# Editing a minibinder against a Novosphingobium TonB C-terminal domain-containing protein

Target sequence: MMKTAKTLALGLFAAACVAGPAHAQSVDWIRQVTRTIASKQTYPKAAQARGEEGTAKVKIYVAASGAVERAELVTPSGSTSLDREALALPSRTGSVPPPPGGATSVTVPITWKLL

Starting minibinder: SEELPVISDERVERLLREFVEAFGFDPEESGPDSRQRYSTFYNLLLAMSEEDFRAFERFIRRARQ

Co-folded model of the target and the binder:
Amino acid sequence: MMKTAKTLALGLFAAACVAGPAHAQSVDWIRQVTRTIASKQTYPKAAQARGEEGTAKVKIYVAASGAVERAELVTPSGSTSLDREALALPSRTGSVPPPPGGATSVTVPITWKLL
Amino acid sequence: SEELPVISDERVERLLREFVEAFGFDPEESGPDSRQRYSTFYNLLLAMSEEDFRAFERFIRRARQ
Repeated sequence: MMKTAKTLALGLFAAACVAGPAHAQSVDWIRQVTRTIASKQTYPKAAQARGEEGTAKVKIYVAASGAVERAELVTPSGSTSLDREALALPSRTGSVPPPPGGATSVTVPITWKLL
Repeated sequence: SEELPVISDERVERLLREFVEAFGFDPEESGPDSRQRYSTFYNLLLAMSEEDFRAFERFIRRARQ
């Protein structure tokens, strides 16, 4: 039996995503940003305890260097705890790969799901 | 600003069920970080390209056979 689905799945698909073509002014770069953000998310303990789940959409402003400058909430998740984490997460990530077209903004979904 | 096309929640949930059946992953297992790991995995699947998602679907379905 495999130890964890997270480890196996991340290894297989992370390698595939990284090996993609470098013409990613938009889609491949946005996917890399989303993956970077998702890898650092946490599930707030208060939200877990209350059984809260949802998706927040966050607009992230990225400098030409890849530095995350700020974030704003575009669509709330339905949970104050999850929204607070959604807004803190881009800054906590610090930087993402430099956008190929220079400074830009991107809206990414961040999902918290209870099975 | 740009927004990434996402895989529908229904497709992600279906694939996760198939993954559990194929590999015995228990997303409800009570490790301290199990729900965090599940949510990370869910979000990564949601943000996949259609091509990568379908490749992963084929991999899982072959493992189930």

All structures and binding effects here are computed predictions, not measurements.

## 1. Is T40I a gain or a loss for binding?

Prediction: Seemingly neither. The starting design has no reliable pose. With isoleucine at this helix 2 position, the binder rests against the target's Gln41, but gains no advantage. The start remains the running best.

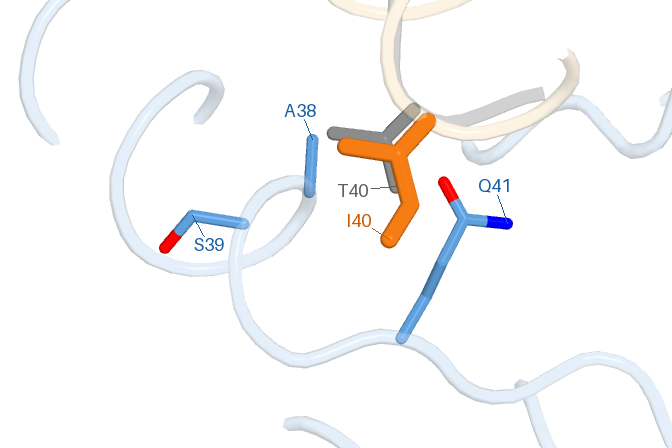
T40I near target Ala38, Ser39 and Gln41, with the old side chain gray, the new one orange and target residues blue. Only one of the repeated predictions is pictured each time, with dashes for its possible hydrogen bonds; the discussion ignores those that don't recur across predictions.

## 2. What's the verdict on E2Q, F23L, F25I and S39K?

Prediction: Unfavourable, with weaker binding. The edits span two loops and helices 1 and 2. Neither design settles convincingly on the target, so contacts cannot explain the loss.

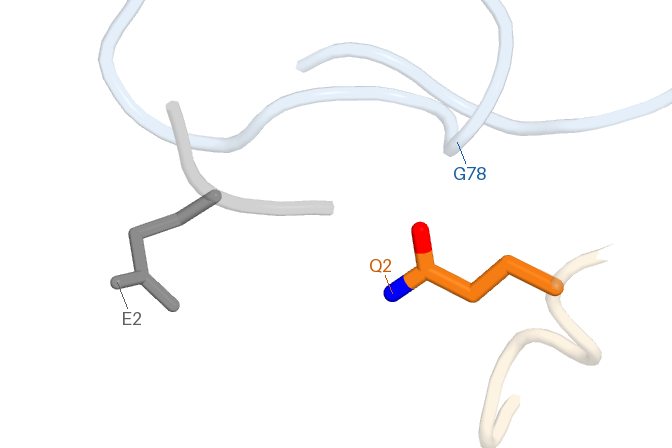
E2Q and target Gly78, with the old binder overlaid on the new pose.

## 3. Do E2P, N43S and D52E together bind worse than the running best?

Prediction: No, far better. A credible pose emerges. Pro2, in the opening loop, lies against the target's Ile30. Ser43, in helix 2, hydrogen-bonds to the target's Gln41 and Thr111 backbone. Glu52, in helix 3, forms a salt bridge with the target's Arg35, perhaps helped by its longer reach than aspartate. The edits share the credit and all carry forward.

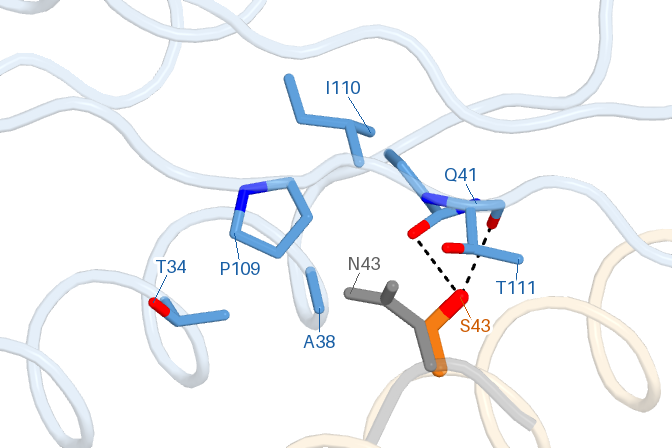
N43S among target Thr34, Ala38, Gln41 and Thr111.

## 4. Do D26N, Q36D, Y38F and E52F improve, impair or maintain binding?

Prediction: They likely impair it. Loop position 26 makes no lasting contact either way. In helix 2, Asp36 keeps glutamine's hold on target Thr42 and Tyr43, and Phe38 still meets target Leu115. Phe52, however, forfeits the salt bridge, a plausible cause of the loss despite new packing by the binder's Leu16, Phe19 and Phe25.

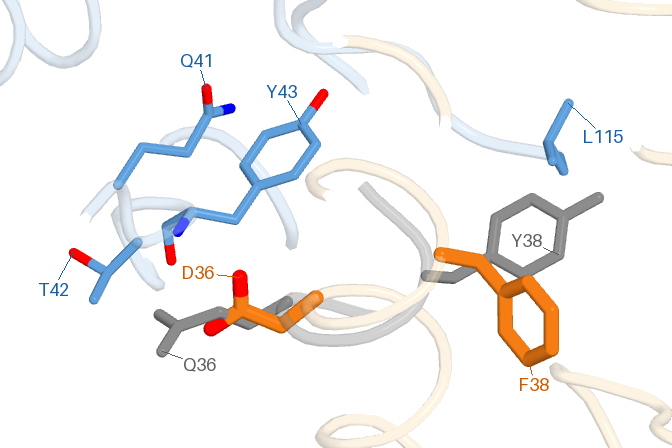
Q36D and Y38F beside target Thr42, Tyr43 and Leu115.

## 5. Is E52Q a gain or a loss?

Prediction: Seemingly a loss. Glutamine has glutamate's size without its charge, and the salt bridge to target Arg35 gives way to glancing contacts. This lone edit suggests that the charge matters.

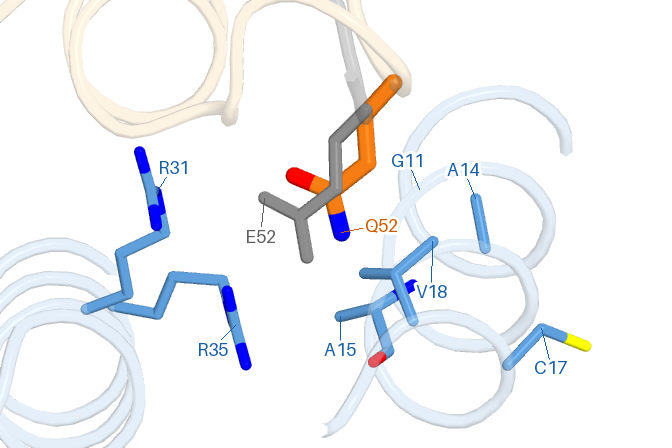
E52Q near target Ala15, Val18, Arg31 and Arg35.

## 6. What's the verdict on Y38L?

Prediction: Favourable; binding improves. Tyrosine packs against target Leu115, whereas leucine only grazes it. Meanwhile the binder's Leu16 reaches Leu115 and its Phe19 meets target Leu10. The smaller side chain may let helix 1 settle closer, though both contacts also appear in candidate 4. This becomes the running best.

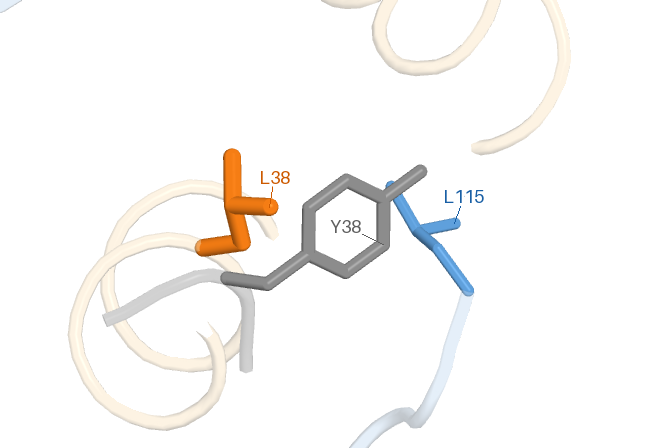
Y38L beside target Leu115.

## 7. Do Y42W, L45M and F59Y bind worse than the running best?

Prediction: Yes, far worse. In helix 2, Trp42 keeps tyrosine's contacts with target Thr111 and Lys113 and adds Leu115. Positions 45 and 59 stay off the interface. The binder loses Glu13's salt bridge to Lys113 and Phe19's packing on Leu10. The bulkier ring may crowd helix 1, although the other edits could disturb the fold.

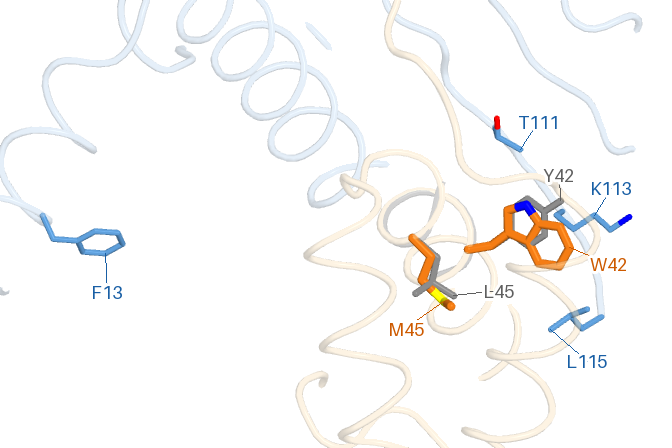
Y42W and L45M with target Phe13, Thr111, Lys113 and Leu115.

## 8. Do Q36G, L38M, M48Y and E52R improve, impair or maintain binding?

Prediction: They likely impair it severely. The binder adopts a different pose. Gly36 loses glutamine's grip on target Thr42 and Tyr43, Met38 brushes target Arg31, and loop residue 48 moves from target Phe13 to Ser39. Arg52 ends up on target Leu115, possibly repelled by its former partner, Arg35.

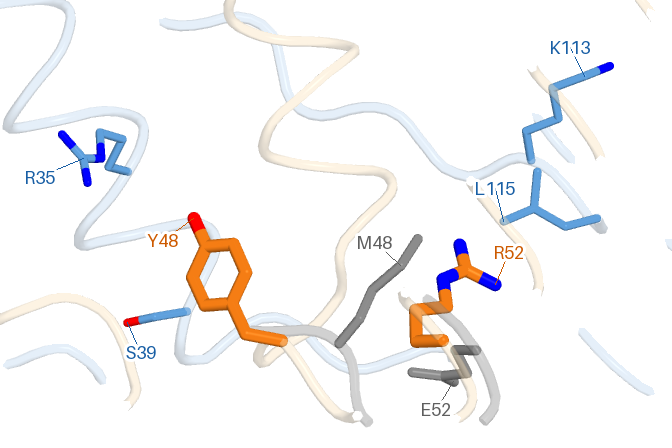
E52R and M48Y with target Arg35, Ser39 and Leu115, the old binder overlaid on the new pose.

## 9. Is T40I a gain or a loss on the current running best?

Prediction: Seemingly a loss. Threonine and isoleucine both merely skim target Ala38, Ser39 and Gln41. The binder's Tyr42 gains packing on target Leu115, but its Gln36 stops packing on target Tyr43, which may be the costlier change.

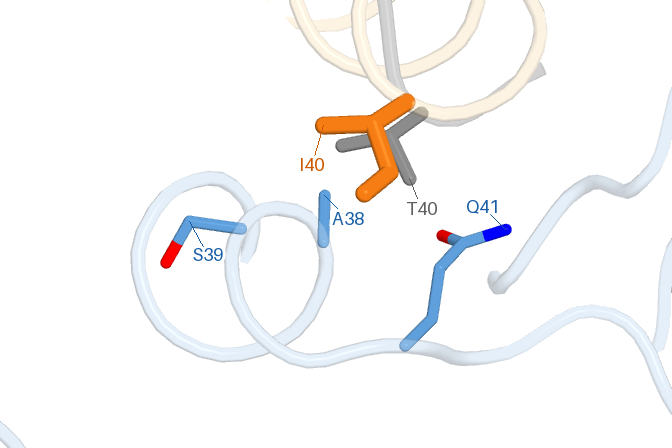
T40I beside target Ala38, Ser39 and Gln41.

## 10. What's the verdict on L16V?

Prediction: Favourable, with stronger binding. This helix 1 position keeps its hydrophobic contact with target Leu115, and the shorter valine perhaps lets helix 2 sit more snugly. The binder's Tyr42 now reaches Leu115, its Pro32 meets target Lys45, and its own Arg35 hydrogen-bonds to target Gln48. The edit is kept.

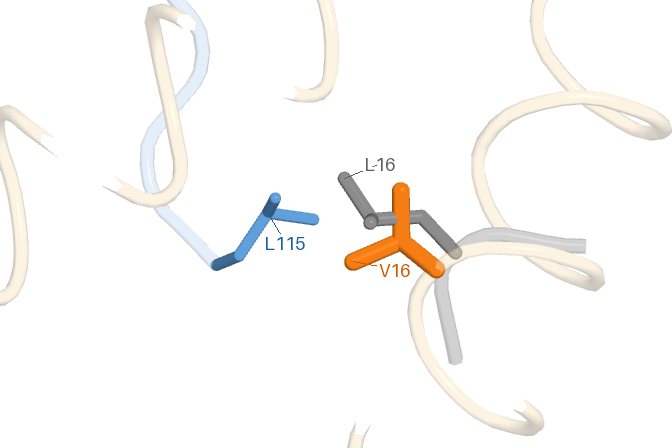
L16V against target Leu115.

## 11. Do S8D, P27L, S30L and T40I bind worse than the running best?

Prediction: No, better. Loop positions 8 and 30 remain out of steady contact, Leu27 grazes target Leu115, and Ile40 packs on target Gln41 where threonine only skimmed it. Yet the binder's Arg35, Tyr42 and Met48 each lose a contact, so the gain has no clear explanation. T40I has not helped alone and cannot claim the credit. All four edits carry forward.

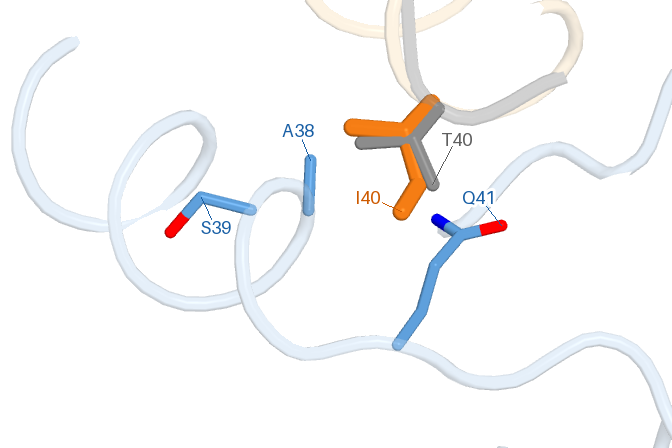
T40I with target Ala38, Ser39 and Gln41.

## 12. Does S43T improve, impair or maintain binding?

Prediction: It likely impairs it severely. Threonine keeps serine's hydrogen bond to the target's Thr111 backbone and adds contacts with Ala38 and Gln41, while the binder's first residues engage target Thr107. But binder Leu4 leaves target Thr34, Glu13 loses its salt bridge to Lys113, and binder Ser39 stops packing on target Tyr43. The extra methyl group may wedge the binder out of place.

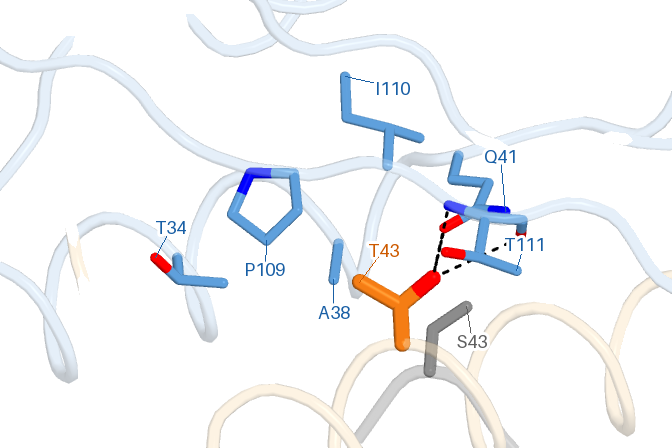
S43T among target Thr34, Ala38, Gln41 and Thr111.

## 13. Are L27Q, S39D and E52M a gain or a loss?

Prediction: Seemingly a heavy loss, leaving no dependable pose. In the running best, Leu27 makes only a light contact, but binder Ser39 packs on target Tyr43 and hydrogen-bonds to the Lys113 backbone. Aspartate may fit poorly there, and methionine cannot replace Glu52's charge.

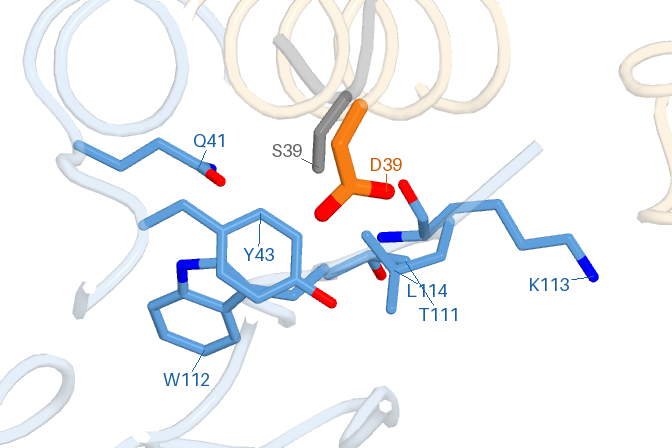
S39D near target Tyr43 and Lys113, with the variant overlaid on the earlier pose.

## 14. What's the verdict on L38Q, S39E and E52A?

Prediction: Strongly unfavourable, again without a reliable pose. Leu38 has no steady target contact to lose by now. As in candidate 13, an acid replaces binder Ser39 while Glu52's charge disappears, so the two effects cannot be separated.

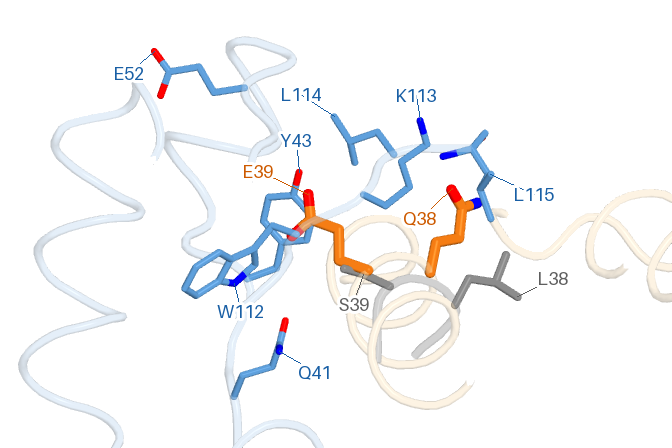
S39E and L38Q near target Tyr43, Lys113 and Leu115, with the variant overlaid on the earlier pose.

## 15. Does S49T bind worse than the running best?

Prediction: No, they're comparable. In the loop before helix 3, serine brushes target Arg31 and Arg35, while threonine packs on Arg31. Binder Phe19 also meets target Phe13. The extra contact brings no clear benefit, and Ser49 stays.

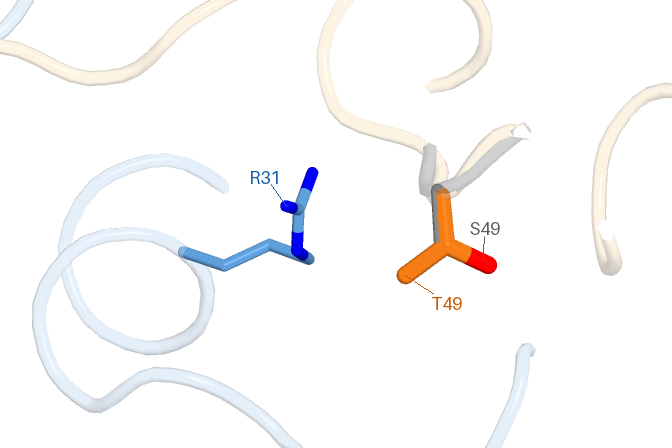
S49T and target Arg31, with the old binder overlaid on the new pose.

## 16. Do P32W, Q36I, Y42T and L46S improve, impair or maintain binding?

Prediction: They likely impair it severely. All lie in helix 2. Trp32 trades proline's backbone hydrogen bond to target Gln48 for packing on Gln48 and Leu114. Ile36 still touches target Tyr43 but loses its backbone hydrogen bond and the Thr42 contact. The smaller Thr42 and Ser46 of the binder both let go of target Thr111. New contacts from the binder's tip to target Thr107 evidently do not compensate.

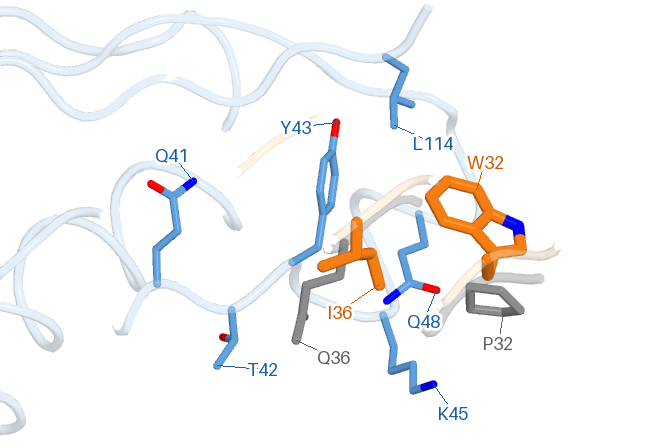
Q36I and P32W near target Thr42, Tyr43, Gln48 and Leu114.

## What this target wants

The overall best is candidate 11, predicted to bind far better than the start, with a confidently modelled interface.

Final sequence: SPELPVIDDERVERLVREFVEAFGFDLEELGPDSRQRLSIFYSLLLAMSEEEFRAFERFIRRARQ

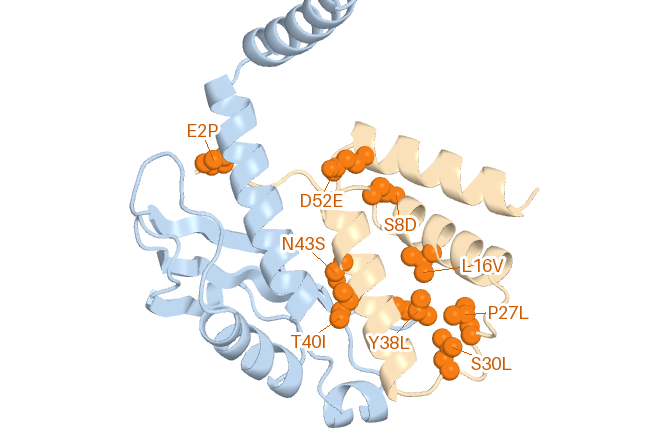
The final complex, with the target pale blue, the binder pale orange and side chains that differ from the start as orange spheres.

The predictions favor an interface centered on the binder's helix 2. Gln36 and two small serines, Ser39 and Ser43, hydrogen-bond to the target's backbone at Tyr43, Lys113 and Thr111, respectively. Binder Tyr42 and Leu46 cover target Thr111, and Ile40 rests on Gln41. Of these, only positions 40 and 43 are tested alone, so the other preferences are tentative.

Around that center, the models favor acids facing the target's basic residues: Glu52 with Arg35 has the best support, joined by Glu13 with Lys113, Asp33 with Lys45 and Glu3 with Lys57. Nonpolar Pro2 and Leu4 lie against target Ile30, and compact side chains are preferred near target Leu115, with valine over leucine at binder position 16 and leucine over tyrosine at 38.

The predictions argue against removing the charge at binder position 52 or enlarging Ser43 to threonine and, less certainly, against acids at 39 or resizing Tyr42. They also warn against adding local contacts at the expense of established ones elsewhere.